Antibody Fv designs against an Sm domain-containing protein

The target is an Sm domain-containing protein from unclassified Theionarchaea.

Target sequence: MSRLTIAKLQEYTEHHISVLVEGGEVFTGKLKEFDDNVLVLDDIVDSRGNKGKELLVSFSNVLWVVLED

Starting Fv, numbered sequentially along each chain: VH: QVQLVQSGGEVKKPGASVKVSCKASGYNFDDSIISWVRQAPGQGLEWMGWIIPEKGAANYEQKFQGRVTMTTDTSTGTAYMELRSLTSDDTAVYYCARTEYSFFITSMKFAMDVWGQGTTVTVSS VL: DIQLTQSPDSLAVSLGERATINCKSSQSLFFPVLKKDLLAWYQQKPGQPPKLLIYWASTRESGVPDRFSGSGSGTDFTLTISSLQAEDVAVYYCQQSDGATSTFGGGTKVDIK

A model of the two together, with the target as the first chain:
Amino acid sequence: MSRLTIAKLQEYTEHHISVLVEGGEVFTGKLKEFDDNVLVLDDIVDSRGNKGKELLVSFSNVLWVVLED
Amino acid sequence: QVQLVQSGGEVKKPGASVKVSCKASGYNFDDSIISWVRQAPGQGLEWMGWIIPEKGAANYEQKFQGRVTMTTDTSTGTAYMELRSLTSDDTAVYYCARTEYSFFITSMKFAMDVWGQGTTVTVSS
Amino acid sequence: DIQLTQSPDSLAVSLGERATINCKSSQSLFFPVLKKDLLAWYQQKPGQPPKLLIYWASTRESGVPDRFSGSGSGTDFTLTISSLQAEDVAVYYCQQSDGATSTFGGGTKVDIK
């Protein structure tokens, strides 16, 4: 993960983001924490409106991110 | 100037494979999604799949799953589509096309704004 | 699996008159995270690759003449050519994306009456 990507994600910690993962699913949630391997999102809503508490997603499986707020 | 230039037309026998190249220029190759779309004679457009060069991730239409492989060579800015186990139904013009991509997107089109010239593949028995 | 149905299959319109092409989706094309309908329109002339006209249902691609406009939302979309020109004779395709896959409509052929 590049230094610019890290800096941008750090800026958006505790903000809502949307991630599209391999396989085409989109999840929206609050960015809690991350490292070189994993993003942790809380208050998850999937593309059909189903809700969840937490999602751990491999950073390598994230295709793109929408930065909200 | 953004361009996609494809390899030349090919004639194949049933059961063979074809690999079509798509050379990108005029933009950063990693800033794109490359889609492959085919068009049989007198027919409409058929989406085959796409690849994201930055991620090396590809997603294929179900019909082609198992028969198609999409790859890239980022050092040359070239995308490849290989279609295996050809039949006469695979006779078509094959296009590559670009959508702008970035990991942090705010306004991605999800539309193909640049197209290659097409590669005619003829499968004859 | 999202199906796109275009109508009519073909259309003949007098020069300077309005041409209207419809595209109906089996499912909503609204992408909440971008707040856009992910529907595009393409023009294809014989022997040429397709050319992007409209994306996000109603946004005109740069360099596309003002006579082309897109409208609609959800499942029902329209491409309008407000004053048909001779160079507009082509086949028109709608295309959807769900963020991961894409499909095209069957096409609508537009000719001069």
């Amino acid at each position: 993960m590049s230094r610019l990507t890290i800096a941008k994600l750090q800026e958006y910690t505790e903000h809502h983001i949307s991630v599209l993962v391999e396989g085409g699913e989109v999840f929206t949630g609050k960015l809690k924490e991350f490292d070189d391997n994993v993003l942790v999102l809380d208050d998850i809503v999937d593309s059909r409106g189903n809700k969840g508490k937490e999602l751990l997603v491999s950073f390598s499986n994230v295709l793109w991110v929408v930065l909200e707020d | 100037q953004v361009q996609l230039v494809q390899s030349g037309g090919e004639v194949k026998k049933p059961g063979a494979s074809v690999k079509v190249s798509c050379k990108a220029s005029g933009y950063n190759f990693d800033d794109s999604i490359i889609s492959w779309v085919r068009q049989a004679p007198g027919q409409g457009l058929e989406w085959m799949g796409w690849i994201i060069p930055e991620k090396g991730a590809a997603n294929y239409e179900q019909k082609f799953q198992g028969r198609v492989t999409m790859t890239t060579d980022t050092s040359t800015g070239t995308a490849y589509m290989e279609l295996r186990s050809l039949t006469s139904d695979d006779t078509a013009v094959y296009y590559c096309a670009r959508t702008e991509y970035s990991f942090f997107i705010t306004s991605m089109k999800f539309a193909m704004d640049v197209w290659g010239q097409g590669t005619t593949v003829t499968v004859s028995s | 699996d999202i199906q796109l149905t275009q109508s009519p299959d073909s259309l003949a319109v007098s020069l300077g008159e309005r041409a209207t092409i419809n595209c109906k989706s089996s499912q909503s094309l609204f992408f909440p995270v971008l707040k856009k309908d992910l529907l595009a329109w393409y023009q294809q002339k014989p022997g040429q690759p397709p050319k992007l006209l409209i994306y996000w249902a109603s946004t005109r691609e740069s360099g596309v003449p003002d006579r082309f406009s897109g409208s609609g939302s959800g499942t029902d979309f329209t491409l309008t050519i407000s004053s048909l020109q001779a160079e507009d004779v082509a086949v028109y395709y709608c295309q959807q994306s769900d963020g991961a896959t894409s499909t095209f409509g069957g096409g609508t052929k537009v000719d001069i009456k």

All structures here are computed models, and the binding outcomes are predicted from them rather than measured.

1. If we introduce VL Ala100 to Phe, we see much tighter predicted binding than in the starting Fv. In CDR-L3, Ala touches only target Gly24, whereas Phe also reaches Gly23 and Leu63. Glycines leave the backbone exposed, which plausibly lets a flat ring lie against it. This design becomes the parent, the best so far and the basis for further mutation.

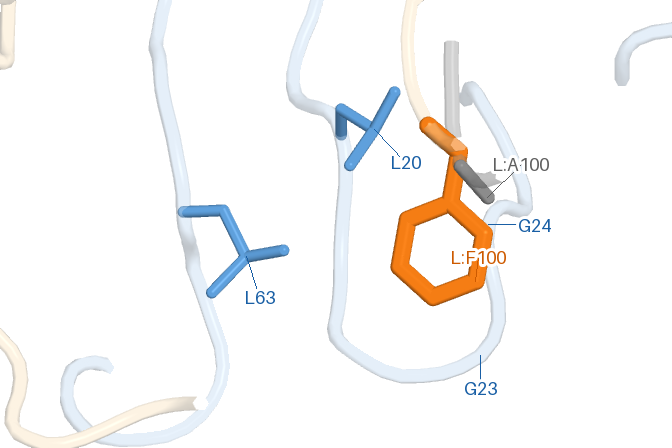
VL Ala100 to Phe beside target Gly23, Gly24 and Leu63, with the old side chain gray, the new one orange and the target blue. In every panel, a dashed line is a polar contact in that particular model; the text follows the consensus of the predictions, so the two can differ.

2. The VH Lys55 to Phe variant is predicted to bind far less avidly than the parent. The CDR-H2 lysine hydrogen-bonds to the backbone of target Phe59 and Val62. A rigid ring cannot replace that flexible donor, a possible cause, although the variant cannot be placed reliably.

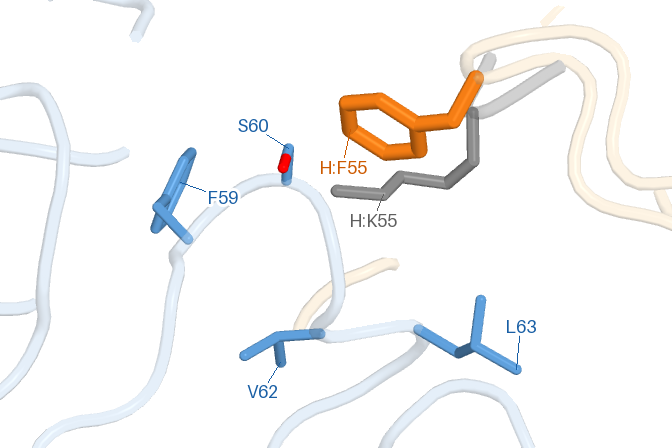
VH Lys55 to Phe, overlaid on the parent's pose, near target Phe59, Val62 and Leu63.

3. Predicted binding after VH Phe103 to Trp and VL Phe100 to Arg is much weaker. In CDR-H3, Phe103 nestles among target Thr5, Phe59, Val62, Leu63 and Val65. Trp may crowd this site, and Arg brings charge to an uncharged patch, but no dependable model emerges to show either effect.

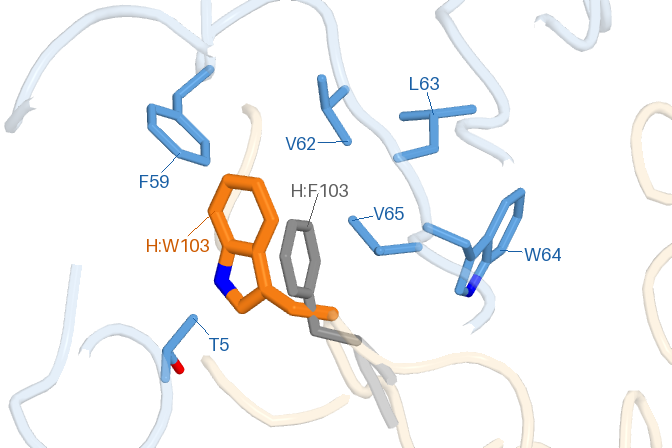
VH Phe103 to Trp among target Thr5, Phe59 and Val62 to Val65.

4. Applied to the parent, VH Ile52 to Tyr with VH Phe104 to Asn strongly disfavors modeled binding. Ile52 only grazes target Leu63, while Phe104 lies against Thr5, Lys8, Leu9, Val65 and Leu67, between helix and strand. Small, polar Asn seems ill suited there, though the pose is uncertain and Tyr may contribute.

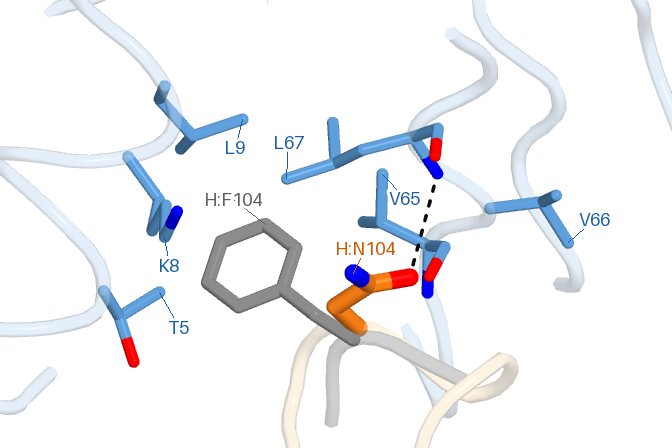
VH Phe104 to Asn near target Thr5, Lys8, Leu9, Val65 and Leu67.

5. Adding VH Phe103 to Leu and VL Val33 to Ile is expected to make binding weaker. Leu keeps target Phe59 and Val65, including the backbone hydrogen bond, but loses Thr5, Val62 and Leu63, suggesting that it underfills the site. In CDR-L1, Ile33 retains target Val66 but gives up Ser18.

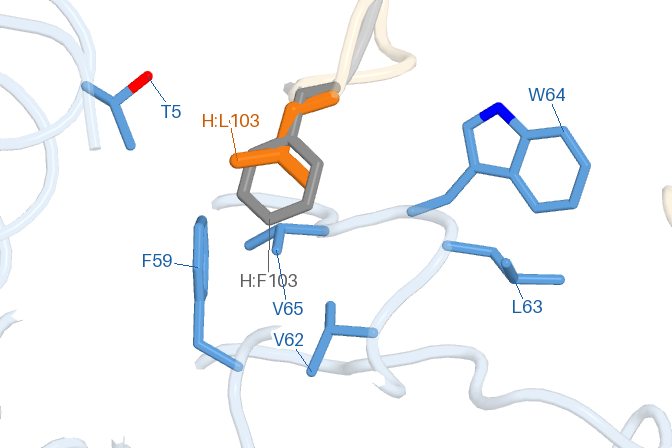
VH Phe103 to Leu beside target Phe59, Val62, Leu63 and Val65.

6. With VL Phe100 to Leu, we see looser predicted binding. Where the ring rests on target Gly23, Gly24 and Leu63, Leu merely brushes them and Leu20. Hydrophobicity alone does not seem to be enough here.

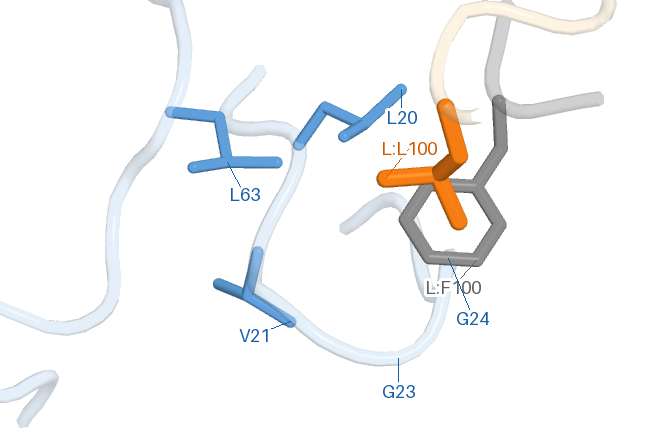
VL Phe100 to Leu near target Leu20, Gly23, Gly24 and Leu63.

7. The VH Phe103 to Tyr variant is predicted to bind far less avidly than the parent. The only addition is a hydroxyl, which may lack room or a polar partner around target Phe59, Val62 and Val65. The modeled complex is too uncertain to confirm this.

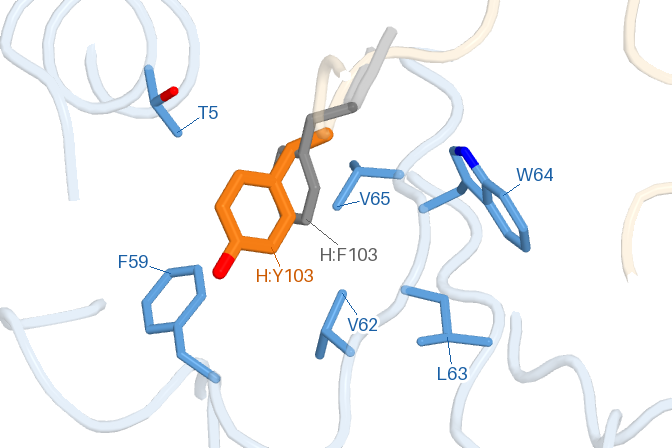
VH Phe103 to Tyr among target Thr5, Phe59, Val62 and Val65.

8. Computed binding after VH Asn28 to Thr and VL Phe100 to Gly is much stronger. Neither CDR-H1 residue makes steady contact, and Gly only skims target Leu20, Gly24 and Val26. Elsewhere, VH Trp50 gains target Leu20, and VH Lys55 and Ala57 settle against Leu63, with Lys55 giving up its backbone hydrogen bonds. Removing the ring may let CDR-H2 seat differently, outweighing the ring's own contacts, but neither mutation is tested alone. Both pass into the new parent.

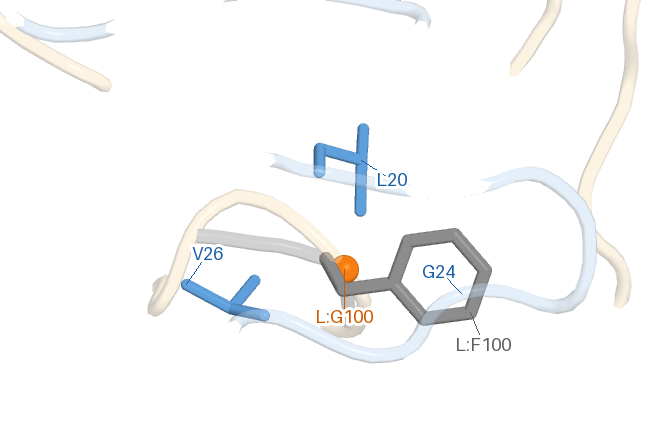
VL Phe100 to Gly, with the old binder overlaid on the new pose, near target Leu20, Gly24 and Val26.

9. Applied together, VH Ile105 to Leu and VH Thr106 to Glu strongly disfavor predicted binding. Leu keeps target Trp64 and Val66 and reaches Leu20, but loses the backbone hydrogen bond to Leu67. Glu trades Thr's contact with target Leu67 for a faint one with Lys8. The pose shifts, and poorer pairing of CDR-H3 with the target strand may be responsible.

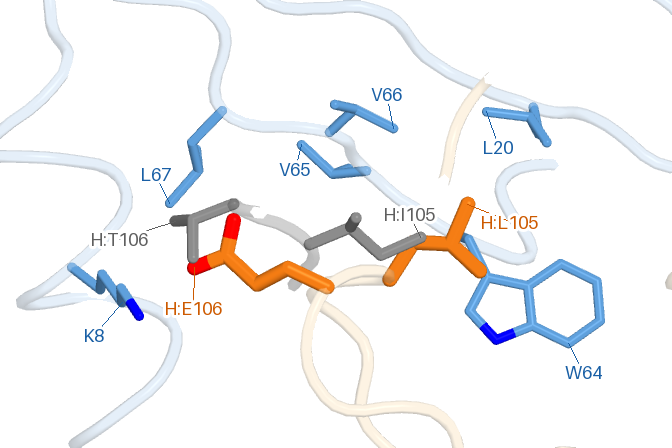
VH Ile105 to Leu and Thr106 to Glu near target Lys8, Leu20 and Trp64 to Leu67.

10. Adding VH Phe103 to Leu and VH Phe104 to Ile is expected to make binding much weaker. Leu103 loses target Val62, Leu63 and Trp64, while Ile104 loses Lys8 and Leu9 on the helix. Both remain hydrophobic, so the rings' reach and shape probably matter.

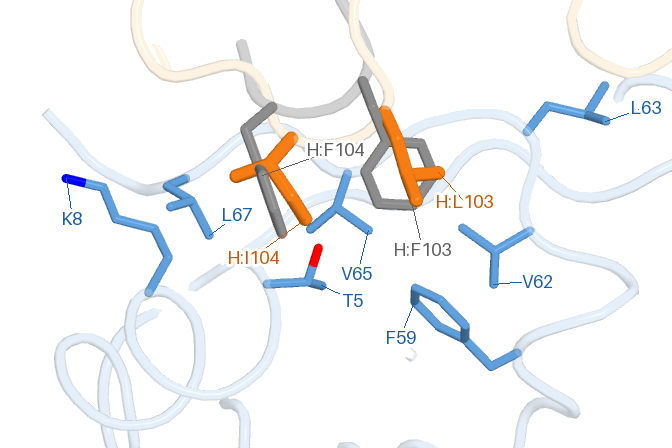
VH Phe103 to Leu and Phe104 to Ile near target Thr5, Lys8, Phe59, Val65 and Leu67.

11. If we introduce VH Ile52 to Phe and VL Phe31 to Tyr, we see far looser modeled binding. Phe52 hardly reaches target Leu63, which Ile contacts well in this parent. Tyr31 has no stable contact, whereas Phe31 covers target Ser18, Val26, Trp64 and Val66. Extra bulk at either site may spoil the fit.

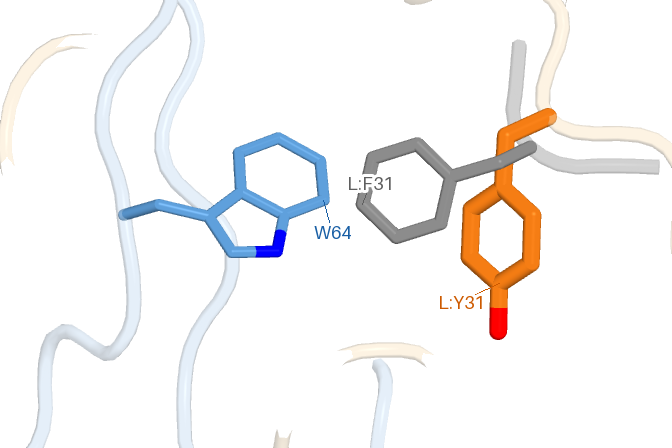
VL Phe31 to Tyr, with the old binder overlaid on the new pose, near target Trp64.

12. The variant with VH Phe104 to Lys and VL Val33 to Gln is predicted to bind far less avidly than the parent. Val33 now sits against target His16, Ile17, Val66, Leu67 and Glu68, and Phe104 between helix and strand. Both mutations put long polar side chains into these close fits, a plausible cost, though no trustworthy pose results.

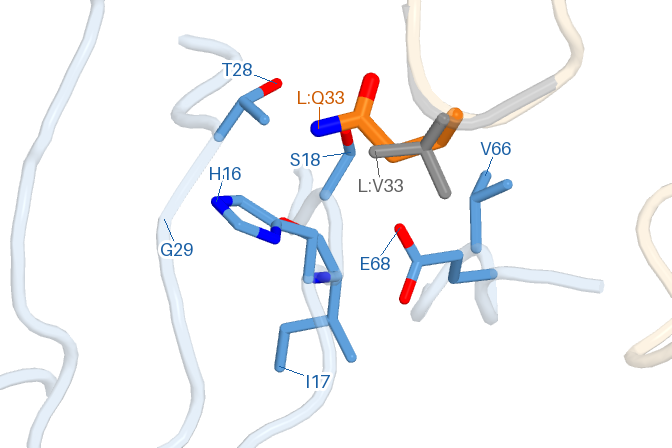
VL Val33 to Gln, overlaid on the parent's pose, near target His16, Ile17, Val66 and Glu68.

13. Predicted binding after VH Trp50 to Phe and VH Ile105 to Ser is stronger. Phe50 keeps target Leu20 but releases Leu63. Ser105 loses Ile's contacts with target Trp64 and Val66 yet preserves the backbone hydrogen bonds to Val65 and Leu67. VH Met108 gains Trp64 and VH Phe110 gains Val66, so neighbors may compensate for the smaller side chain. The pair, whose effects cannot be separated, is carried forward.

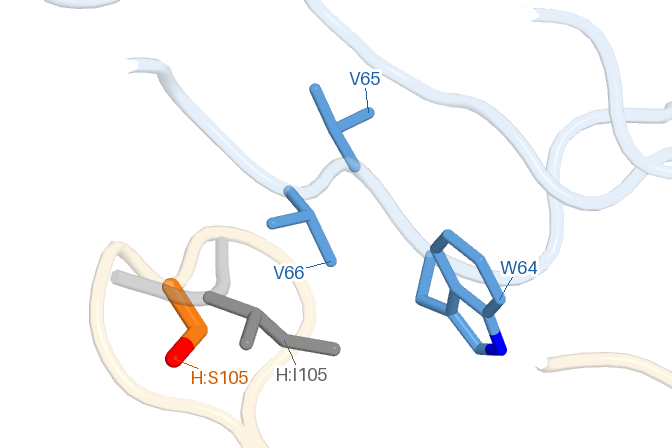
VH Ile105 to Ser alongside target Trp64, Val65 and Val66.

14. Applied to the new parent, VH Phe104 to Lys with VH Met108 to Phe strongly disfavors computed binding. Lys loses all the ring's contacts and touches only target Leu4, and VH Phe103 loses target Phe59 and Val62. Phe108 retains Met's contacts with target Trp64 and Val66, making Lys the likelier cause.

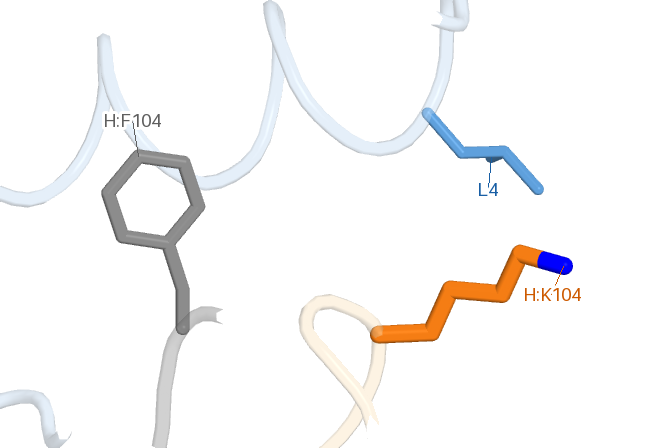
VH Phe104 to Lys, with the old binder overlaid on the new pose, near target Leu4.

15. Adding VH Phe104 to Glu and VL Phe30 to Leu is expected to make binding much weaker. Glu hydrogen-bonds to target Thr5 and keeps Leu67, but loses Lys8, Leu9 and Val65. VL position 30 has no steady contact before or after. The new hydrogen bond probably cannot repay the lost nonpolar burial.

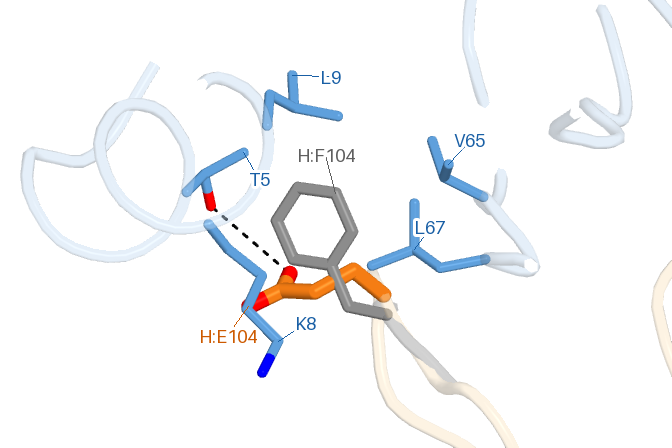
VH Phe104 to Glu near target Thr5, Lys8, Leu9, Val65 and Leu67.

16. With VL Val33 to Pro and VL Leu34 to Arg, we see far looser predicted binding. Pro abandons Val's contacts for target Thr28 and Asp69. Arg forms a salt bridge with Asp69 and a hydrogen bond to the Leu67 backbone. Both positions lose target Val66, and polar bonds at the presumably exposed chain end may be a poor exchange.

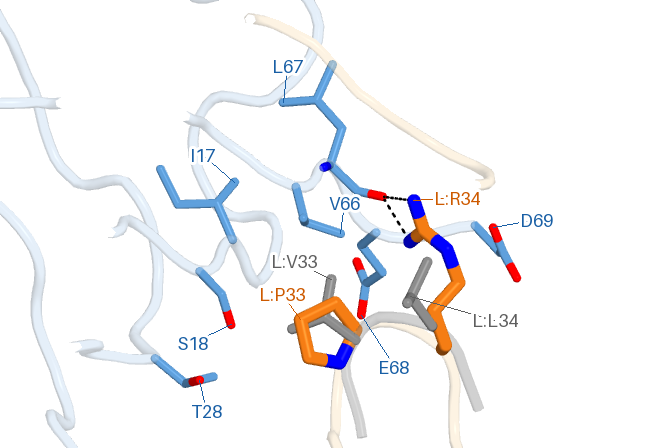
VL Val33 to Pro and Leu34 to Arg near target Thr28, Val66, Leu67 and Asp69.

17. The variant with VH Met108 to Phe and VH Lys109 to Arg is predicted to bind about as well as the parent. Phe covers target Trp64 and Val66 as Met does, and neither Lys nor Arg steadily touches the target. This tolerance further implicates Lys104 in design 14. The parent stays unchanged.

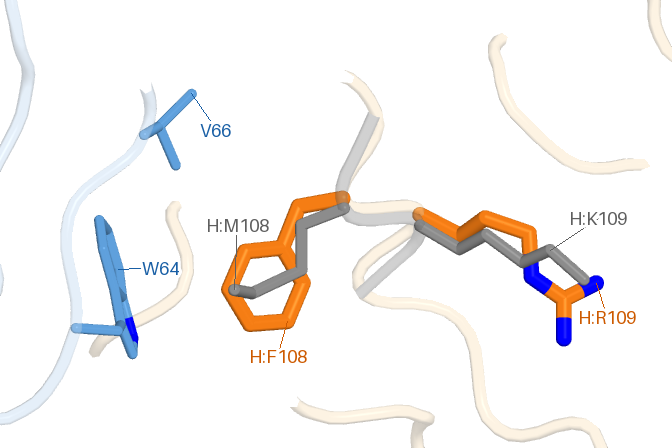
VH Met108 to Phe and Lys109 to Arg, shown with target Trp64 and Val66.

Design 13 is the best overall, with a confidently modeled interface and much stronger predicted binding than the starting Fv. It carries VH Asn28 to Thr, VH Trp50 to Phe, VH Ile105 to Ser and VL Ala100 to Gly.

Final sequence: VH: QVQLVQSGGEVKKPGASVKVSCKASGYTFDDSIISWVRQAPGQGLEWMGFIIPEKGAANYEQKFQGRVTMTTDTSTGTAYMELRSLTSDDTAVYYCARTEYSFFSTSMKFAMDVWGQGTTVTVSS VL: DIQLTQSPDSLAVSLGERATINCKSSQSLFFPVLKKDLLAWYQQKPGQPPKLLIYWASTRESGVPDRFSGSGSGTDFTLTISSLQAEDVAVYYCQQSDGGTSTFGGGTKVDIK

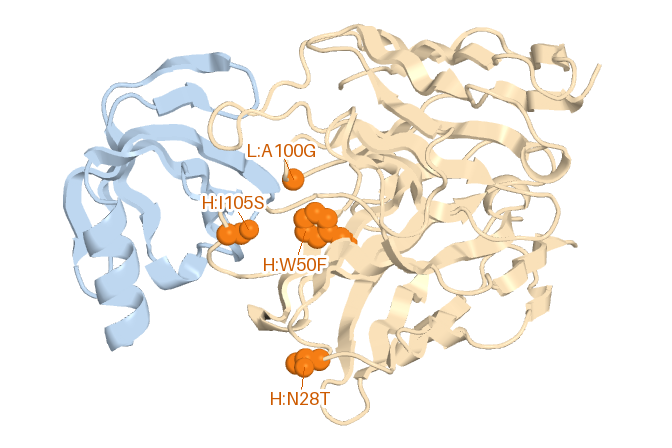
The final complex, with the target pale blue, the binder pale orange and side chains that differ from the start as orange spheres.

The predictions favor a binder that pairs with the target strand from Leu63 to Leu67 and covers the nonpolar surface around it. VH Tyr101 hydrogen-bonds to the Leu63 backbone, and the backbones of VH 103 and 105 pair with Val65 and Leu67. Ser suffices at VH 105, at least alongside VH Phe50. Phe is favored at both VH 103, by target Phe59 and Val62, and VH 104, by target Leu9 and Leu67. Every design that replaces either fares worse.

Around this core, the models favor hydrophobic cover of target Trp64 and Val66 from VH Met or Phe at 108, VH Phe110, and VL Phe31, Val33 and Leu34. VH Phe50 meets target Leu20, while VH Ile52, Lys55 and Ala57 surround Leu63. At VL 100, Phe outperforms Ala and Leu, but Gly, tested with VH Thr28, does best. The predictions argue against new rings at VH 52 or 55, a hydroxyl on VH Phe103, and trading buried nonpolar contacts for charged or polar ones, even when a new hydrogen bond or salt bridge forms.